The target is a thiol-disulfide isomerase and thioredoxin from Clostridium.

Target sequence: MVKLNSLQEIEEYIKSNDISFLYFGNETCGVCTALLPKIIEILKRYPNIKMAYIEIDDVKLAMERYSIFTIPVILLYVEGKETIREARFISVNDVEEKLKRISTIYK

Starting binder sequence: SKEENKKLEEEFQKILKDALKEYRKSGPSESLKIVARQYRRAQKLLPKVKDPEMAKEMRLTVELLQQIILLRSQ

Co-folded model of the target and the binder:
């Protein structure tokens, strides 16, 4: 799992990968730390989706740039375009079904 | 009926694929109209899905199309 530490790194990651899965969280956020291992396990099944983690307190400018108002937030970028945005009460099963649909199309 | 479900699933997959292809284009208002048309097609197909598990999956496809429209209109 890759950790991104600046806006430039986030933008380069999105640009250099066909499908980028960005997880925005905080290590002191209980929901974020509980959800993250479940997301990592899901993404093992989708090797064409490149996951990255952002510690939001280390990249506070990302809040404005990516409209992050709560955590955790999941953003999926497909060929540089935001395609999925999940926040608040994130359903792991719904996230995986959406990833499956996207992954099938871009194989 | 299994043949009907397979055809419906293939149609949903084609709708999503065509919408994502249009969404990737840089063109502004015409691309949005085409994606919105695909969204309306998917909404019309959704009531035809009788299998509850397939209906849940296809509802998530409709959610993806709606999200793409919202993102494009920004």
């Amino acid at each position: 799992m890759v950790k991104l530490n600046s806006l430039q790194e986030i933008e380069e990651y999105i640009k250099s990968n066909d499908i980028s899965f960005l997880y925005f969280g905080n290590e002191t956020c209980g929901v974020c730390t509980a959800l993250l291992p479940k997301i990592i396990e899901i993404l093992k099944r989708y090797p064409n989706i490149k996951m990255a983690y952002i510690e939001i307190d280390d990249v506070k400018l990302a809040m404005e740039r990516y409209s992050i108002f709560t955590i955790p937030v999941i953003l999926l970028y497909v060929e540089g375009k935001e395609t999925i945005r999940e926040a608040r009460f994130i359903s792991v099963n719904d996230v995986e079904e959406k990833l499956k649909r996207i992954s099938t199309i871009y194989k | 009926s299994k043949e009907e479900n397979k055809k419906l699933e293939e149609e949903f997959q084609k709708i999503l694929k065509d919408a994502l292809k249009e969404y990737r284009k840089s063109g502004p208002s015409e691309s949005l109209k085409i994606v919105a048309r695909q969204y309306r097609r998917a909404q019309k197909l959704l009531p035809k899905v009788k299998d509850p598990e397939m209906a849940k999956e296809m509802r998530l496809t409709v959610e993806l199309l709606q999200q793409i429209i919202l993102l494009r209109s920004q």

Every structure and outcome described here is a model's prediction, and none has been checked by experiment.

The first candidate made Lys25Tyr, Thr61Tyr and Leu64Phe in the starting binder, which had no reliable pose from which to read contacts. Its predicted affinity came out behind the baseline, meaning the best design so far. The added aromatic rings left the pose unsettled.

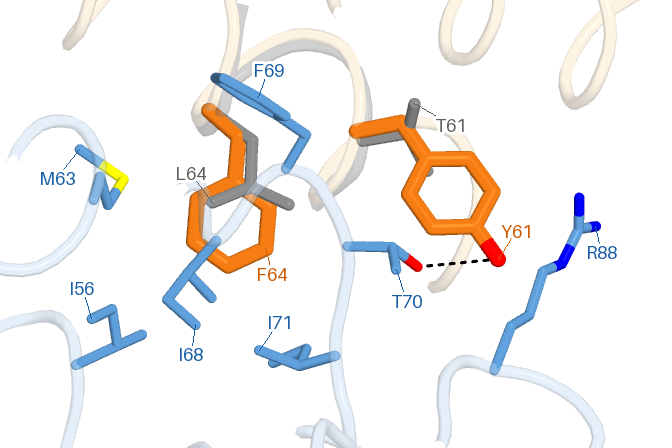
Leu64Phe and Thr61Tyr near target Met63, Phe69 and Ile71, with the old binder overlaid on the new pose (old side chains gray, new ones orange, target residues blue). Throughout, dashed lines are the polar contacts of just the one model drawn; the text follows the consensus of the predictions, so the two can differ.

Arg72Leu removed a positive charge from the binder's third helix, where contacts were still undefined. Modelled engagement of the target waned. The placement stayed uncertain, offering no structural explanation.

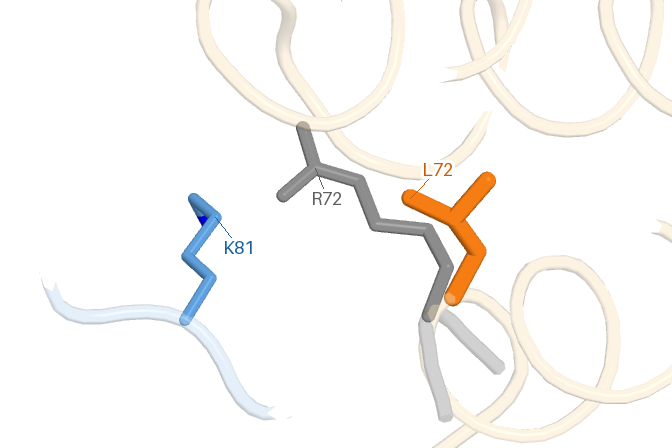
Arg72Leu beside target Lys81.

Glu9Arg and Leu20Val reversed a charge and shortened a hydrophobic side chain in the first helix, neither with known partners. With both in place, the binder was predicted to underperform the baseline, and it again found no dependable pose.

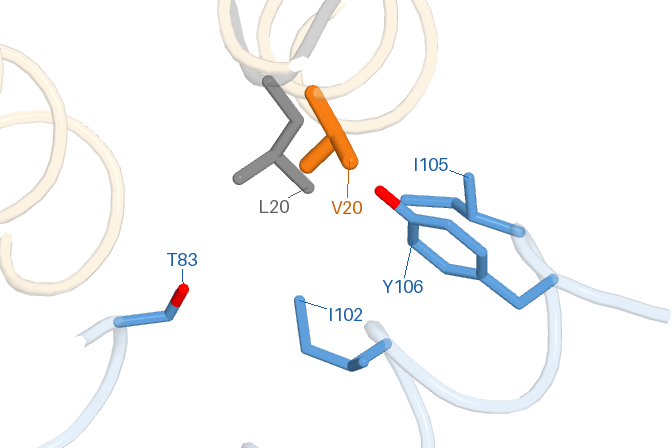
Leu20Val with target Thr83, Ile102, Ile105 and Tyr106.

Gln38Tyr, in the second helix, was paired with Ser73Ala, near the end of the third, both at positions without defined contacts. Predicted affinity came out far ahead, and this became the baseline. The binder now had a credible pose, yet neither new residue consistently touched the target. The pair may have steadied the binder's own fold, since alanine suits a helix better than serine does.

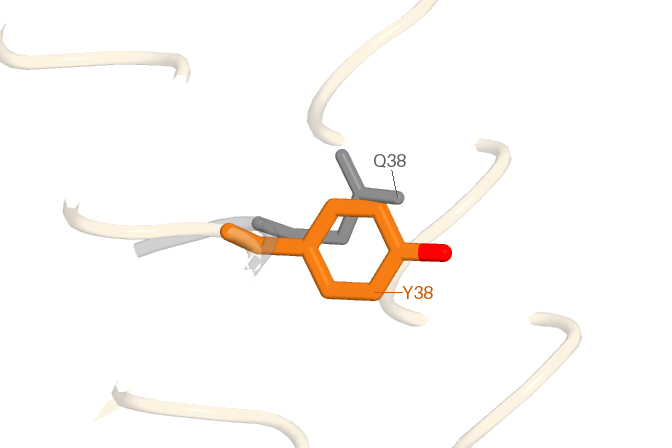
Gln38Tyr, with the old binder overlaid on the new pose and no target residue close enough to draw.

Next came Glu57Tyr and Leu65Met in the third helix. Glu57 had formed a salt bridge with target Arg101, despite lying near the like charge of target Glu97, and Leu65 had rested against target Ile105. Computed engagement fell sharply, and the pose became unreliable. Losing the charge pair was a plausible cause, though the more flexible methionine may also have contributed.

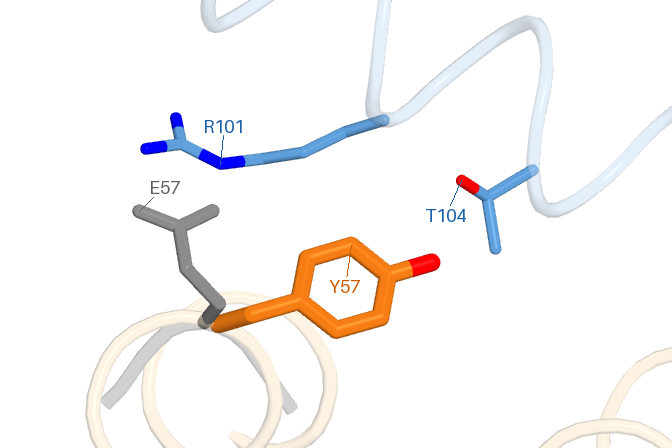
Glu57Tyr near target Arg101 and Thr104, with the variant overlaid on the earlier pose.

Gly27Pro altered a binder loop with no lasting target contact, while Leu64Met replaced a leucine nestled against target Arg101, Ile102 and Ile105. The binder was predicted to underperform the baseline by a wide margin. It adopted a different pose, with Met64 against target Met63 and the stretch from Ile68 to Ile71. Methionine may have fitted the original patch poorly, or proline may have distorted the loop.

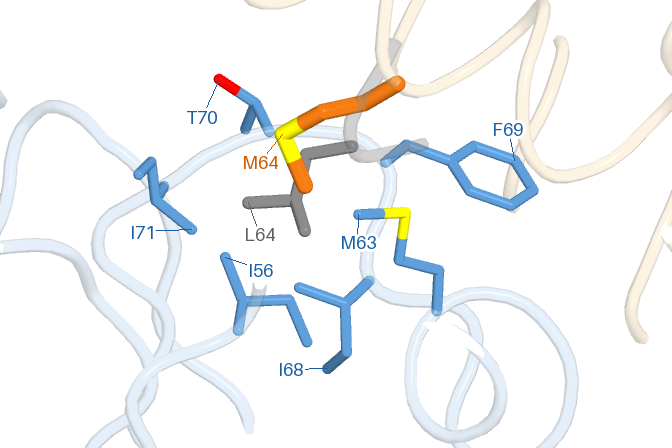
Leu64Met near target Met63, Ile68, Phe69 and Ile71, with the old binder overlaid on the new pose.

Arg37Lys and Val62Ile were conservative mutations in the second and third helices, at positions with no regular target partner. Predicted affinity came out ahead, and both were carried forward. Neither new side chain engaged the target, but binder Gln13 gained a hydrogen bond to the backbone of target Thr104, perhaps through a small adjustment of the helices.

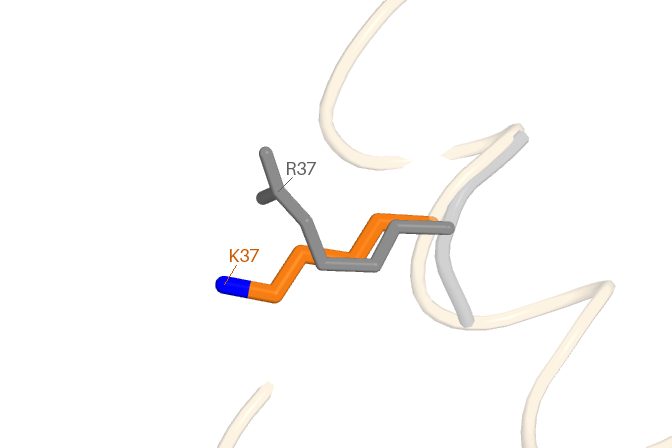
Arg37Lys, with no target residue near enough to show.

Tyr23Glu replaced a first-helix tyrosine that hydrogen-bonded to target Glu79, and Leu60Ile changed a third-helix leucine lying against target Arg101. Modelled engagement waned greatly. Ile60 still met Arg101, but Glu23 held no target contact, possibly because Glu79 repelled it. Despite some new contacts elsewhere, the binder lost the Gln13 hydrogen bond and Arg24's contacts with target Asp18 and Tyr106.

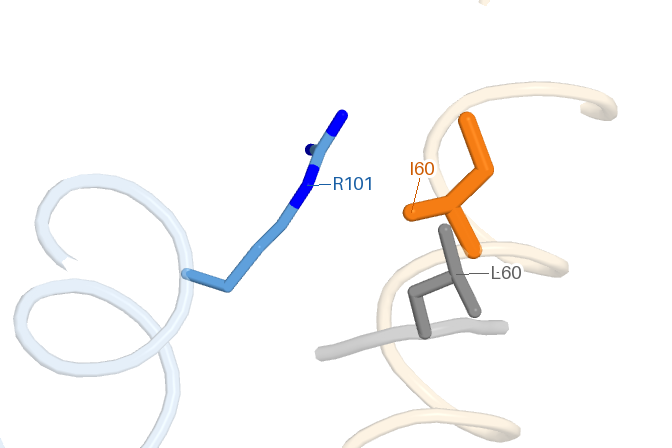
Leu60Ile beside target Arg101.

Tyr23Phe and Glu57Met then removed the hydroxyl that bonded to target Glu79 and the charge that paired with target Arg101. With these in place, the binder was predicted to fall far short of the baseline. No trustworthy pose remained, echoing the earlier candidate that had lost Glu57.

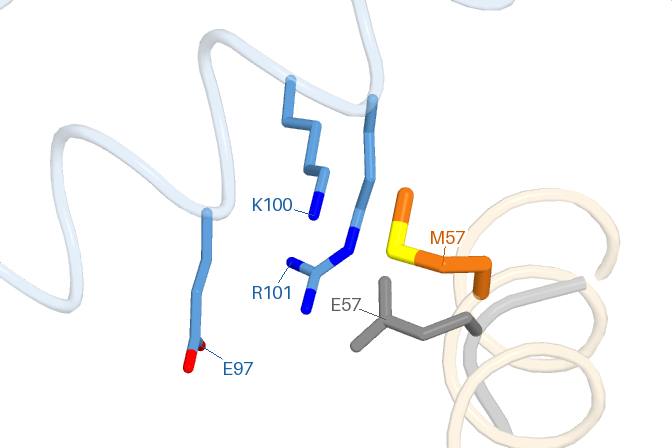
Glu57Met near target Glu97, Lys100 and Arg101, with the variant overlaid on the earlier pose.

Tyr23Phe was also tried alone, giving up the hydrogen bond to target Glu79 while keeping the ring. Its predicted affinity came out ahead, making it the baseline. Phe23 only grazed Glu79, and binder Leu20 gained packing against target Ile105, although binder Gln13 and Thr61 lost touch with target Thr104. Closer hydrophobic packing may have outweighed those losses. The result also pointed to Glu57Met as the damaging half of the previous pair.

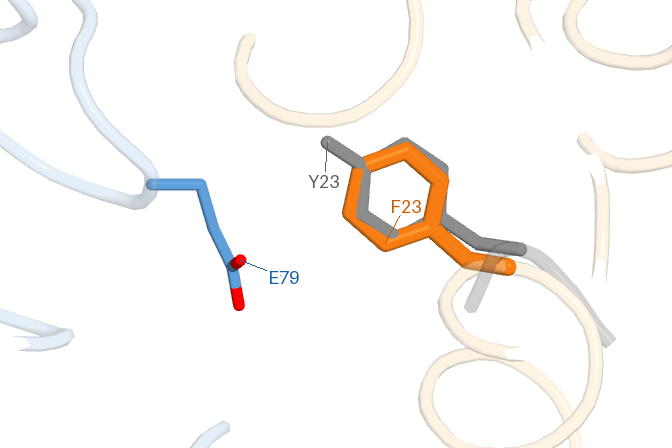
Tyr23Phe beside target Glu79.

Ser31Asp, Thr61Ile and Ala73Ser followed. Of the original residues, only Thr61 had a steady partner, target Ile105. Computed engagement dropped steeply, and the pose became uncertain. Restoring Ser73 or placing a helix-unfriendly aspartate in the second helix might have unsettled the fold, but no single mutation could be blamed.

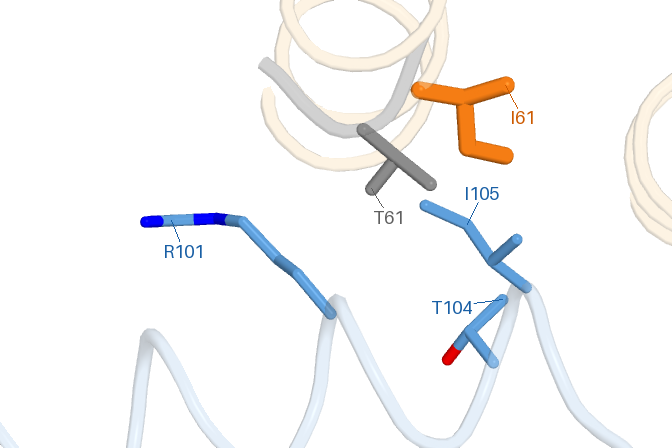
Thr61Ile near target Arg101, Thr104 and Ile105, with the variant overlaid on the earlier pose.

Lys17His and Gln66Val changed residues without stable target contacts, alongside Arg72Leu, where the arginine had brushed target Lys81. The binder was predicted to outperform the baseline, and all three were kept. Leu72 lay against target Glu79 and Lys81, while His17 lightly touched target Thr104, Ile105 and Lys107, and Val66 stayed clear. Binder Gln13 and Thr61 regained target Thr104, though binder Arg24 lost target Asp18 and Tyr106. Removing positive charges near the target's lysines may have helped, but Arg72Leu alone had set back the starting design, so credit belonged to the group.

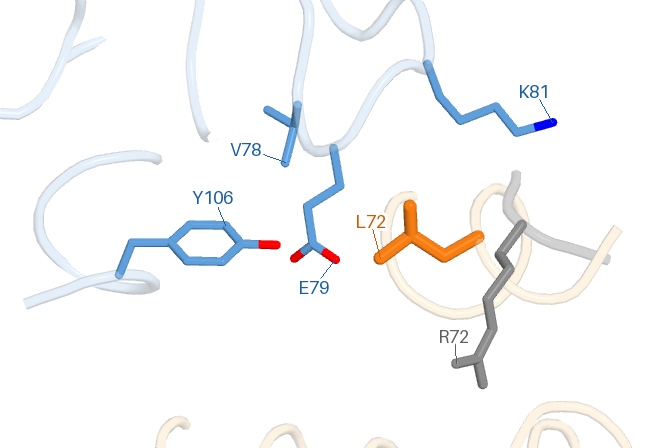
Arg72Leu with target Val78, Glu79, Lys81 and Tyr106.

Gln67Ser, Leu71Asp and Leu72Val reworked the end of the third helix. Gln67 had skimmed target Thr83, both leucines had leaned on target Lys81, and Leu72 had also reached target Glu79. Predicted affinity came out far behind. Ser67 lost contact, Asp71 only grazed target Lys81 and Glu82, and Val72 retained just Glu79. Binder Leu16 and Leu20 also came away from target Ile105. Aspartate made no salt bridge, suggesting that Lys81 served better as a hydrocarbon surface to pack against.

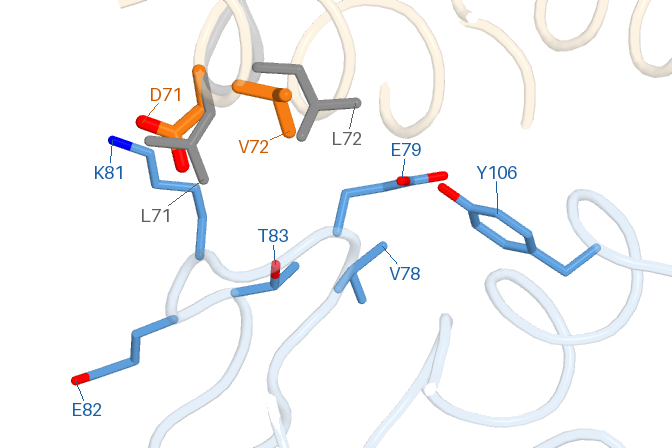
Leu72Val and Leu71Asp with target Glu79, Lys81, Glu82 and Thr83.

Thr61Ile returned with Leu72Arg, replacing a threonine that met target Thr104 and Ile105 and the leucine against target Glu79 and Lys81. Modelled engagement persisted about unchanged, and the baseline stayed. Ile61 additionally reached target Arg101, Arg72 made only glancing contact with Lys81, and binder Arg24 recovered target Asp18 and Tyr106. Gains and losses may have cancelled, or both positions may simply have been tolerant.

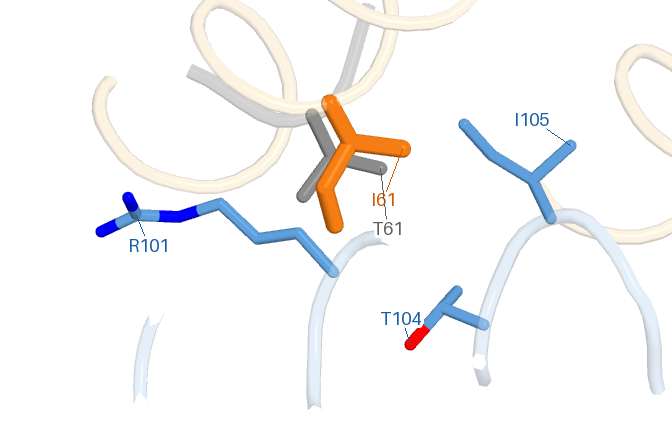
Thr61Ile with target Arg101, Thr104 and Ile105.

Leu60Ile, this time alone, changed the shape of the side chain resting on target Arg101. With it in place, the binder was predicted to underperform the baseline. Ile60 kept that partner and binder Gln13 gained packing on target Thr104, but binder Thr61 lost Thr104 and binder Ile68 lost target Thr83. Branching close to the backbone probably suited this helix less well than leucine did.

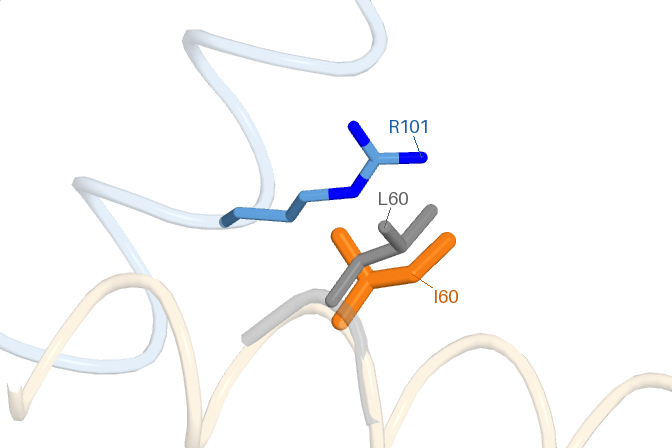
Leu60Ile against target Arg101.

Leu20Pro and Leu60Val replaced one leucine that covered target Ile105 and Tyr106 and another that met target Arg101. Predicted affinity came out far behind. The binder shifted to another pose, with Pro20 on target Phe69 and Val60 on target Ile71. Proline likely disrupted the first helix, while valine again branched close to the backbone.

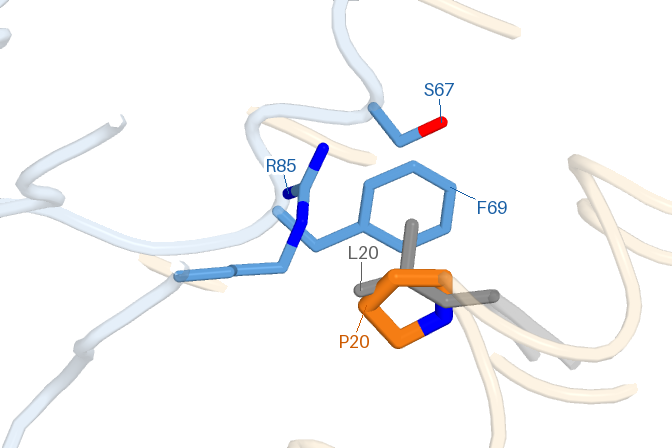
Leu20Pro near target Ser67, Phe69 and Arg85, with the old binder overlaid on the new pose.

The best design overall was therefore the candidate that added Lys17His, Gln66Val and Arg72Leu to the inherited Gln38Tyr, Ser73Ala, Arg37Lys, Val62Ile and Tyr23Phe. It had a confidently modelled interface and was predicted to bind far better than the start.

Final binder sequence: SKEENKKLEEEFQKILHDALKEFRKSGPSESLKIVAKYYRRAQKLLPKVKDPEMAKEMRLTIELLVQIILLLAQ

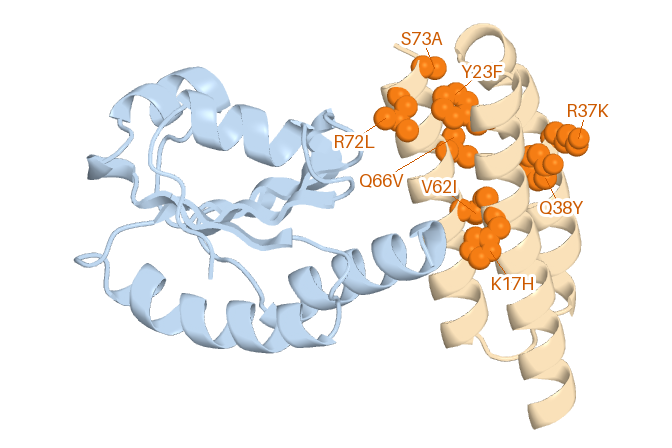
The final complex, with the target pale blue, the binder pale orange and side chains that differ from the start as orange spheres.

For this target, the predictions favored hydrophobic cover of the helix running from Arg101 to Tyr106. Binder Leu16, Leu20, Leu64 and Leu65 gathered around target Ile105, joined by threonine or perhaps isoleucine at 61, while Leu60 lay on target Arg101. Along the neighboring target strand, binder Ile68 met Thr83, and Leu71 and Leu72 met Lys81, with position 72 appearing more forgiving.

Among polar contacts, the best supported was an acidic residue at binder position 57 facing target Arg101. Binder Arg24 also paired with target Glu79, and binder Gln13 bonded to the backbone of target Thr104. At binder position 23, the predictions preferred phenylalanine to tyrosine, and they rewarded some changes away from the interface, including Tyr38 with Ala73.

They disfavored removing Glu57 or putting isoleucine at 60. Less certainly, since these came in combinations, they also argued against acidic residues at binder positions 23 and 71, proline in the first helix, and replacing the leucines around target Ile105.